Interviewer: What is the target, and where does the binder sit?

Designer: It is a DUF2188 domain-containing protein from Streptomyces, possibly just one domain of it. The site spans several strands and neighbouring helices and loops, and the binder is a 94-residue miniprotein. All structures and outcomes here are computed predictions, and none comes from an experiment.

Interviewer: The target sequence is: MKYRVDIPTRDKATGARGWQCLVVTATVSREARELALAEAGDLAAVRHRRDADLVLDDPARPLQVWDVTRR

The starting binder, our first reference, is: MELELPLDEAFTTAAIILEGGFRIEIDIIIKEDKKKIRVYEIEFRLVKIYKDGSEEIIKKERKKVKVKKSNLEKVNKIINKIVKEFEKKAEKLQ

Modelled complex:
Amino acid sequence: MKYRVDIPTRDKATGARGWQCLVVTATVSREARELALAEAGDLAAVRHRRDADLVLDDPARPLQVWDVTRR
Amino acid sequence: MELELPLDEAFTTAAIILEGGFRIEIDIIIKEDKKKIRVYEIEFRLVKIYKDGSEEIIKKERKKVKVKKSNLEKVNKIINKIVKEFEKKAEKLQ
Repeated sequence: MKYRVDIPTRDKATGARGWQCLVVTATVSREARELALAEAGDLAAVRHRRDADLVLDDPARPLQVWDVTRR
Repeated sequence: MELELPLDEAFTTAAIILEGGFRIEIDIIIKEDKKKIRVYEIEFRLVKIYKDGSEEIIKKERKKVKVKKSNLEKVNKIINKIVKEFEKKAEKLQ
């Protein structure tokens, strides 16, 4: 199944809020969440290409998981 | 696959993890945010990540999309069209 995991972010330099969305293949939503968080740990490579310095936003903005599998 | 990426923040980034070390990267930036009109700059990259950790941009497209705020669904339609094109490209390169 394919999942979209939306990780709430904040630009470290400006404070601007945003999202980092990762689409992964997983068996269940918990696995998708874990895969996305592991991939987000490689943010330096992604941030380097976009010159954005992103960090996780306030815990009050929760991570979201969506099933995007085509039927 | 049909994506409905969040469109209301100044900067949203997305990555679609594909097989074979490929990924599709999407950056969605609000460039202008007027009363009735919003302008997005959207960059799409098909990226190959090699076993040694090096990366290559296989294909890149940039779109400037001016839309009425009452019709933001158009932005996701454009995104899905290009994502499908990049998925096909990646599949052929495997």

Round one changes the binder from L to Y at position 5 and R to Y at 23. L5 rests on target C21, and R23 forms a salt bridge with target E39. Does that help or hurt predicted binding?

Designer: Neither, so the reference stays. Both tyrosines only graze the target, but the binder's first three residues pick up contacts, which may compensate.

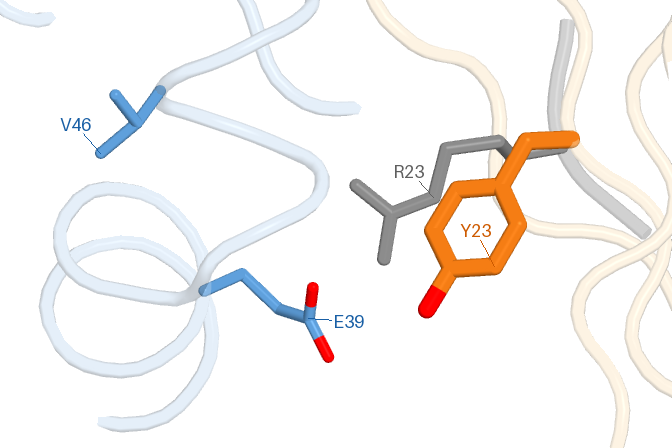
R to Y at position 23 near target E39 and V46, with the old side chain gray, the new one orange and target residues blue. Dashes in these pictures mark polar contacts in a single prediction; the text follows the consensus of the predictions, so the two can differ.

Interviewer: Next come A to P at 14, which lies against target C21, and I to D at 29, which has no stable partner. Gain, loss or no change?

Designer: A predicted loss. D29 pairs with target R49 and R50, but P14 hardly reaches target C21. Proline may distort the binder's first strand, though the changes aren't separated.

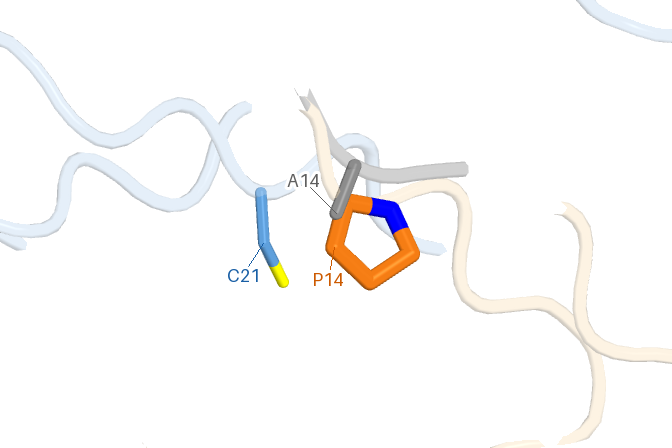
A to P at position 14, beside target C21.

Interviewer: What do R to E at 23, the partner of target E39, and V to I at 65, with no lasting target contact, do to affinity?

Designer: They leave predicted affinity about the same, and neither is kept. I65 remains unengaged and E23 puts a like charge near target E39, so the salt bridge seems dispensable here.

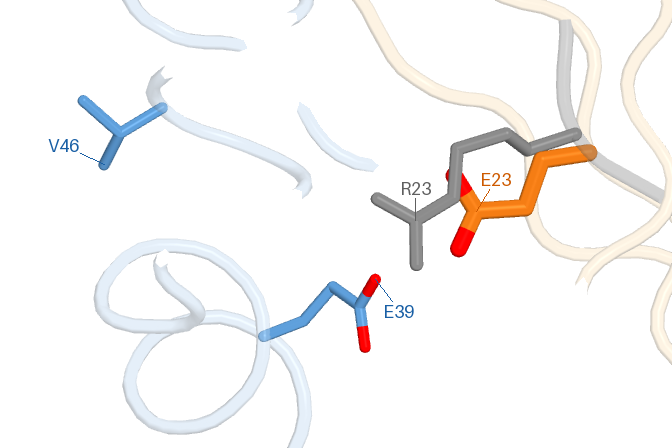
R to E at position 23, near target E39 and V46.

Interviewer: Take E to D at 4 and F to D at 11. E4 has a backbone hydrogen bond with target R4, while F11 covers target A52 and L54. Is that bad news?

Designer: Neither good nor bad in the prediction, so the reference holds. D4 keeps its bond. D11 trades the hydrophobic contacts for a backbone bond to target W19, perhaps an even exchange.

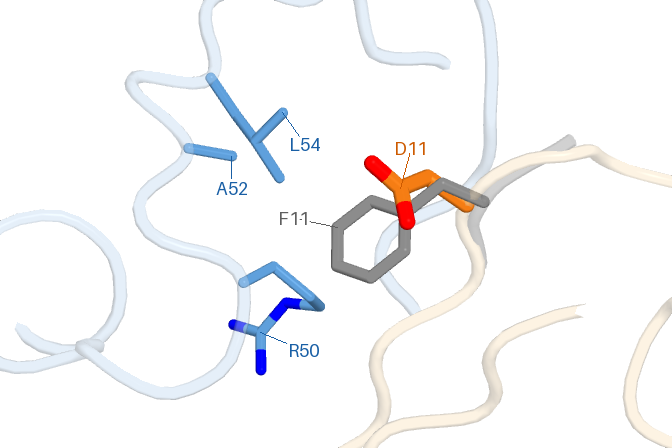
F to D at position 11, with target R50, A52 and L54.

Interviewer: Binder E9 lies along target R17, G18 and W19 and pairs with R61; binder I16 touches target V23. True or false: E to Q at 9 with I to R at 16 weakens binding.

Designer: True, it is predicted to be weaker. The binder can't be placed reliably, so contacts offer no explanation.

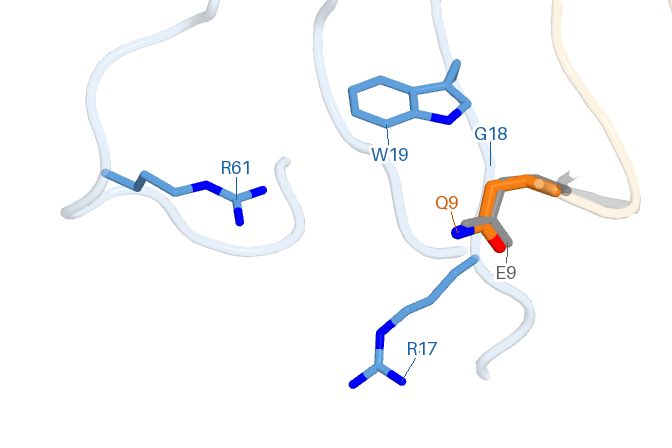
E to Q at position 9, with target R17, G18, W19 and R61.

Interviewer: Now E to H at 2, which skims target V68, and F to Y at 11, over target A52 and L54. Help or hurt?

Designer: They help predicted binding, and this becomes the reference. H2 meets target R71. Y11 retains the ring's contacts, adds target R49 and bonds to the backbone of target W19. Either change could be responsible.

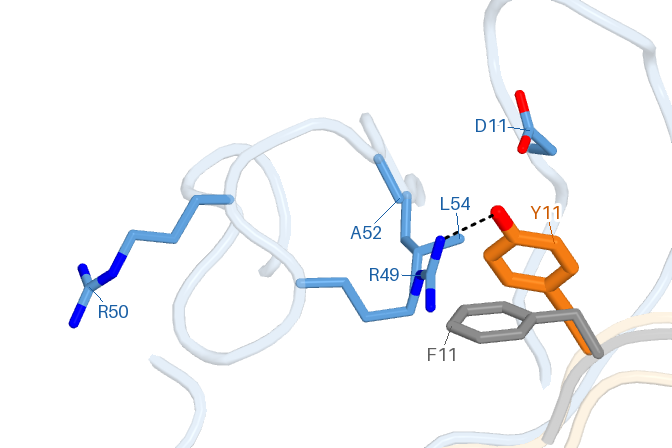
F to Y at position 11, with target R49, A52 and L54.

Interviewer: Then M to L at 1, on target V68, and Y back to F at 11, which has the contacts you just described. Gain, loss or no change?

Designer: A predicted gain, and both carry forward. L1 touches target K2 and V68, while F11 keeps only target A52. Binder E25 and D27 engage target R47 and H48 respectively, although binder E9 loses its salt bridge to target R61. The benefit may come from an overall resettling.

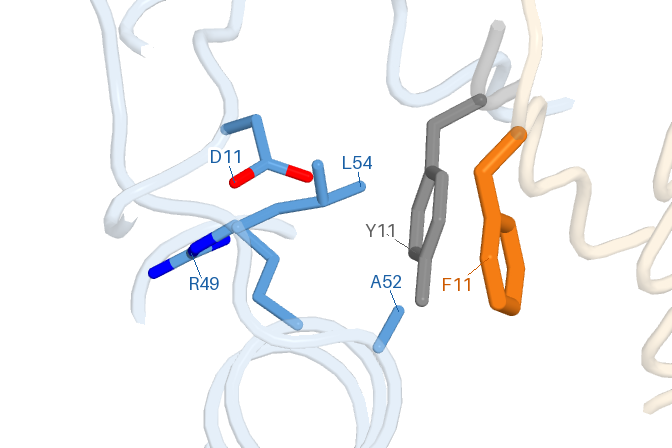
Y to F at position 11, with target R49, A52 and L54.

Interviewer: Binder A14 now just brushes target C21 and H48, and A15 pairs its backbone with target C21 and V23. What do A to E at 14 and A to F at 15 do to affinity?

Designer: They lower predicted affinity sharply. E14 touches target C21, and F15 keeps the backbone bonds while meeting target L22, A44, A45 and H48. Extra contact can mean crowding: the ring may wedge between the target's strand and helix, though E14 could share the blame.

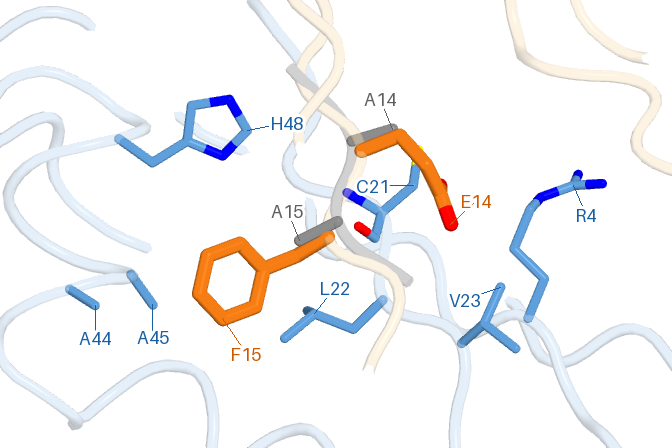
A to F at position 15 and A to E at 14, with target C21, L22, A44, A45 and H48.

Interviewer: Consider L to P at 5 and T to N at 13. L5 rests on target C21; T13 bonds to that residue's backbone and touches target H48. Bad news?

Designer: No, good news in the prediction, giving a new reference. N13 has backbone bonds with target W19, Q20 and C21 and lies against H48 and R49. P5 makes little contact, but binder L3 and P6 gain target R4 and D6, and binder E9 regains target R61. Asparagine may improve strand pairing, and proline may stiffen the loop.

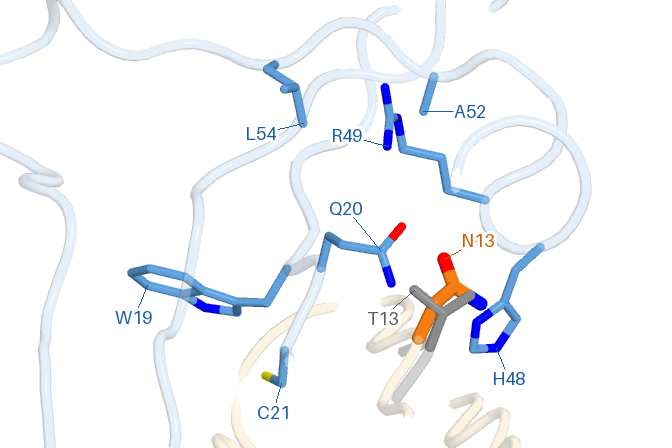
T to N at position 13, with target W19, Q20, C21, H48 and R49.

Interviewer: Binder L1 sits on target K2 and V68, and A15 still pairs with the target strand. True or false: L to S at 1 with A to L at 15 makes a weaker binder.

Designer: True, it is modelled as far weaker. S1 loses those contacts, while L15 keeps its backbone bonds and presses on target L22 and A45. Crowding at 15 is again plausible, alongside the loss of packing at 1.

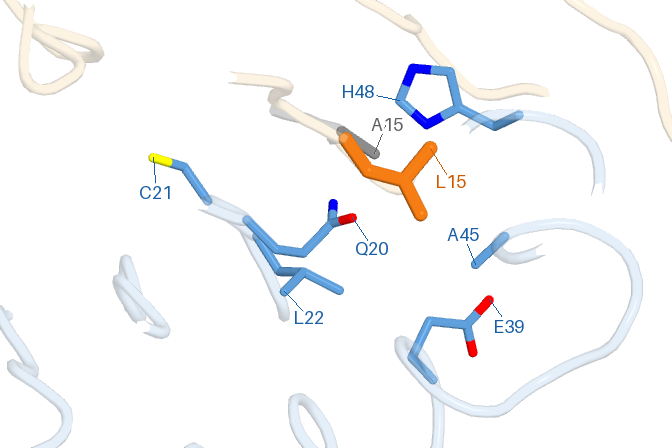
A to L at position 15, with target C21, L22 and A45.

Interviewer: Next are E to I at 9 and T to Y at 12. Both old residues touch target W19, and E9 forms salt bridges with target R17 and R61. Help or hurt?

Designer: They hurt predicted binding badly. I9 still touches target W19 but cannot form salt bridges, and Y12 scarcely meets that tryptophan. Lost charge pairing and a poorly fitting ring could both matter.

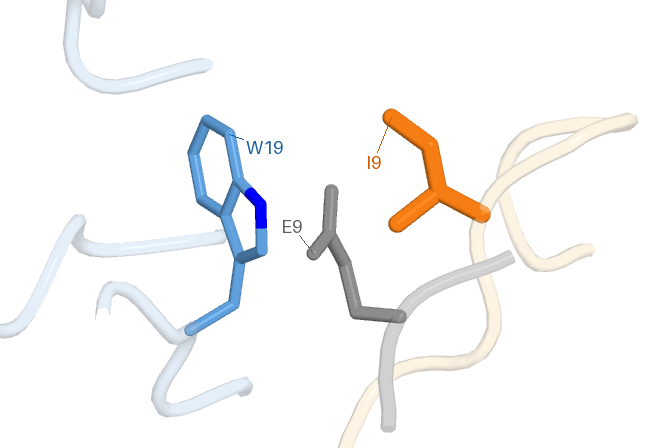
E to I at position 9 beside target W19, with the old binder overlaid on the new pose.

Interviewer: What about P to W at 5, which grazes target R4, and F to D at 11, now backbone-bonded to target W19? Gain, loss or no change?

Designer: A large predicted loss. D11 keeps the bond, W5 makes only glancing contacts, and binder L3, P6 and E9 lose packing against target R4, D6 and W19 respectively. Aspartate at 11 was tolerated earlier, so I suspect the tryptophan disturbs the loop, although the reference was different then.

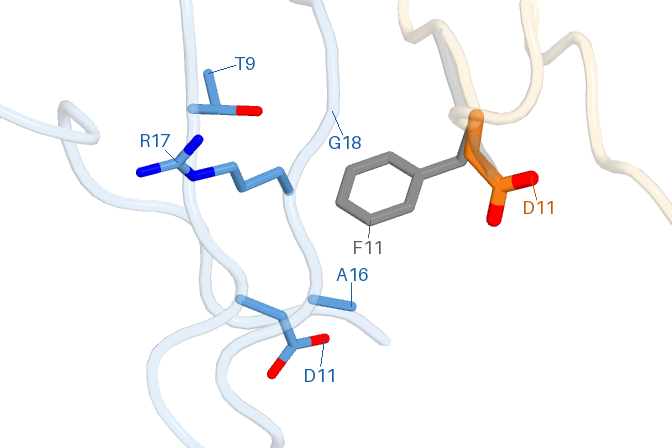
F to D at position 11, with target A16, R17 and G18.

Interviewer: Binder H2 bonds to the backbone of target V68 and touches R70, while E9 holds its two target arginines. What do H to W at 2 and E to D at 9 do to affinity?

Designer: Predicted affinity barely moves, so neither is adopted. W2 lies on target V23 and V68. D9 keeps the salt bridge to target R61 and hydrogen-bonds to W19, suggesting that a shorter acid can serve.

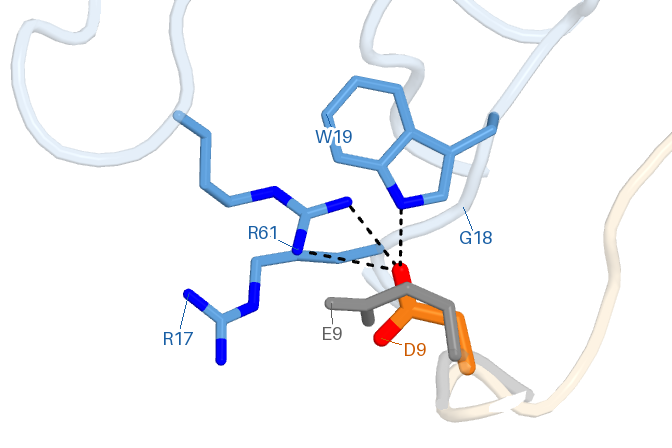
E to D at position 9, with target R17, G18, W19 and R61.

Interviewer: Is it bad news to combine E to D at 4, backbone-bonded to target R4, with E to Y at 25, which leans on target H48?

Designer: Yes, very bad news for predicted binding. Both contacts persist, but binder D27 loses its hydrogen bond to target H48, and binder R23 leaves target A44. Since D4 was tolerated before, the bulky tyrosine is the likelier cause.

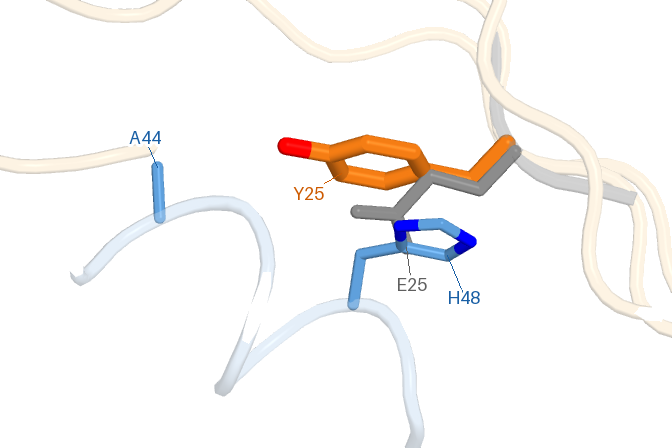
E to Y at position 25, with target A44 and H48.

Interviewer: Binder F11 bonds to target W19, and D27 to target H48. True or false: F to W at 11 with D to S at 27 weakens binding.

Designer: True, and the predicted drop is large. W11 lies against target R49 and R50 without the backbone bond, and S27 hardly reaches target H48. Either missing hydrogen bond might account for it.

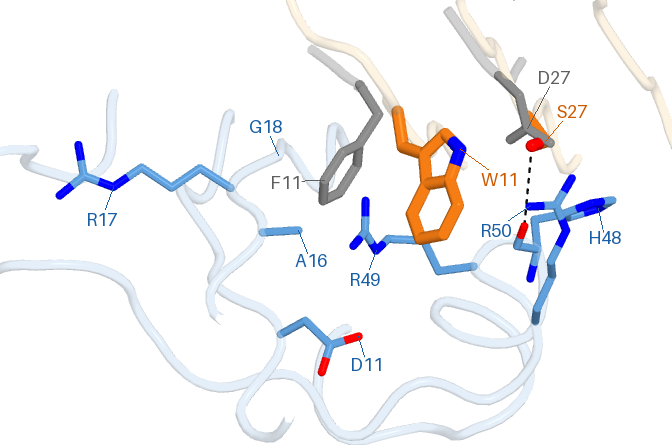
F to W at position 11 and D to S at 27, with target H48, R49 and R50.

Interviewer: Now L to V at 3, which rests on target R4, and D to L at 27, the partner of target H48. Help or hurt?

Designer: They hurt greatly in the prediction. V3 only skims target R4 and V23, and L27 just brushes target R50. Valine may be too short, and leucine's side chain cannot replace the hydrogen bond.

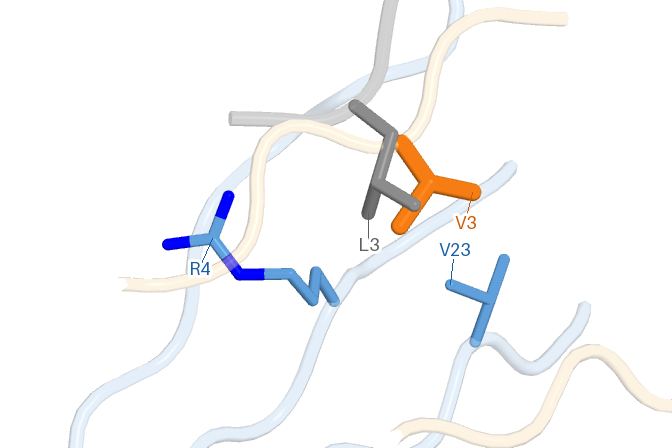
L to V at position 3, with target R4 and V23.

Interviewer: Binder P6 nestles against target D6, W19 and C21, and N13 bonds along target W19 to C21. Gain, loss or no change from P to T at 6 and N to L at 13?

Designer: A large computed loss. T6 retains only target W19. L13 preserves the strand pairing but loses target Q20 and H48. Binder L1, L3 and E4 also shed contacts, so the loop may have loosened.

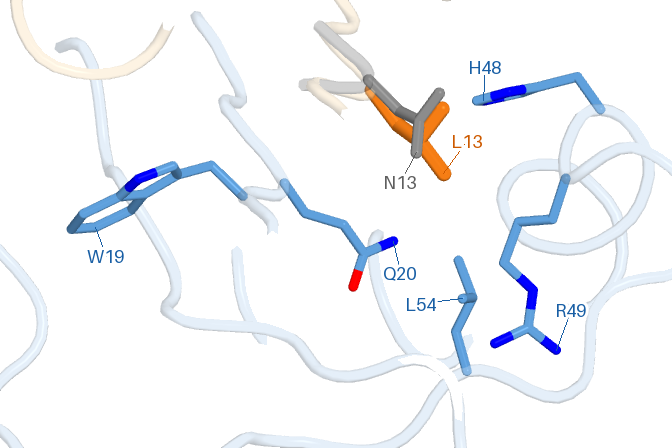
N to L at position 13, with target W19, Q20, H48 and R49.

Interviewer: Binder E4 has its backbone bond to target R4, and R23 pairs with target E39 and touches A44. What do E to P at 4 and R to K at 23 do to affinity?

Designer: They lower predicted affinity steeply, with no dependable pose to explain why. Earlier replacements at 23 were tolerated, so suspicion falls on proline, which restricts the backbone and lacks an amide hydrogen.

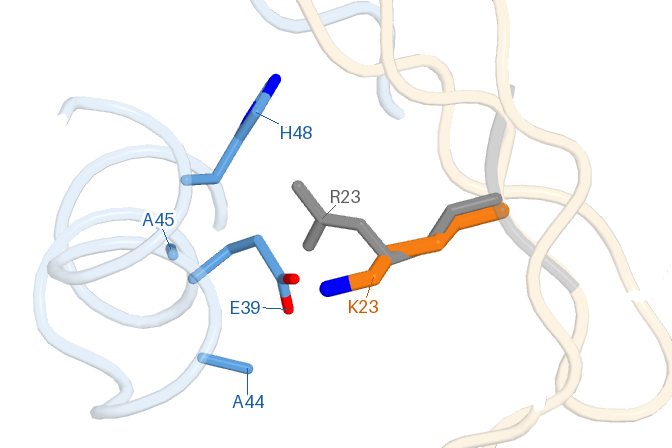
R to K at position 23, with target E39, A44, A45 and H48.

Interviewer: Which design comes out best overall?

Designer: The reference from round nine, predicted to bind far better than the start, with a confidently modelled interface. It carries M to L at 1, E to H at 2, L to P at 5 and T to N at 13.

Its sequence is: LHLEPPLDEAFTNAAIILEGGFRIEIDIIIKEDKKKIRVYEIEFRLVKIYKDGSEEIIKKERKKVKVKKSNLEKVNKIINKIVKEFEKKAEKLQ

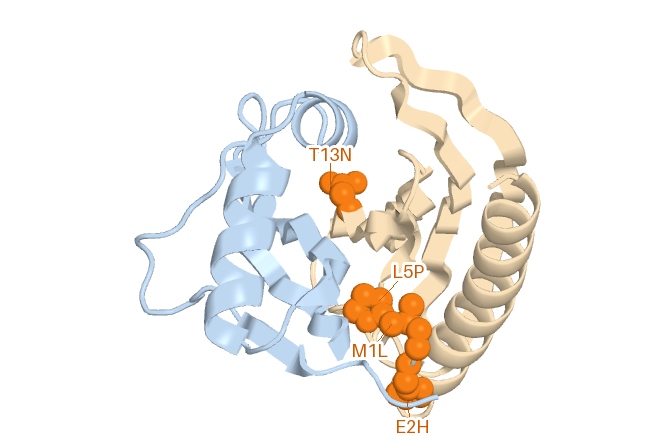
The whole final complex, with the target pale blue, the binder pale orange and side chains that differ from the start as orange spheres.

Interviewer: What does this target want from a binder?

Designer: The predictions favor a binder strand, positions 11 to 17, paired with the target backbone from W19 to V23, with asparagine at 13 and small alanines at 14 and 15. In the preceding loop they favor leucines at 1 and 3 against target K2, V68 and R4, prolines at 5 and 6, and an acid at 9 near target R17 and R61. Around target H48, they favor glutamate at binder position 25 and a hydrogen-bonding aspartate at 27. Binder positions 2 and 23 appear more forgiving.

Because changes came in pairs, each preference is an inference. With that caveat, the predictions argue against bulk at 12, 15 and 25, proline at 4 or 14, and removing the acid at 9 or 27.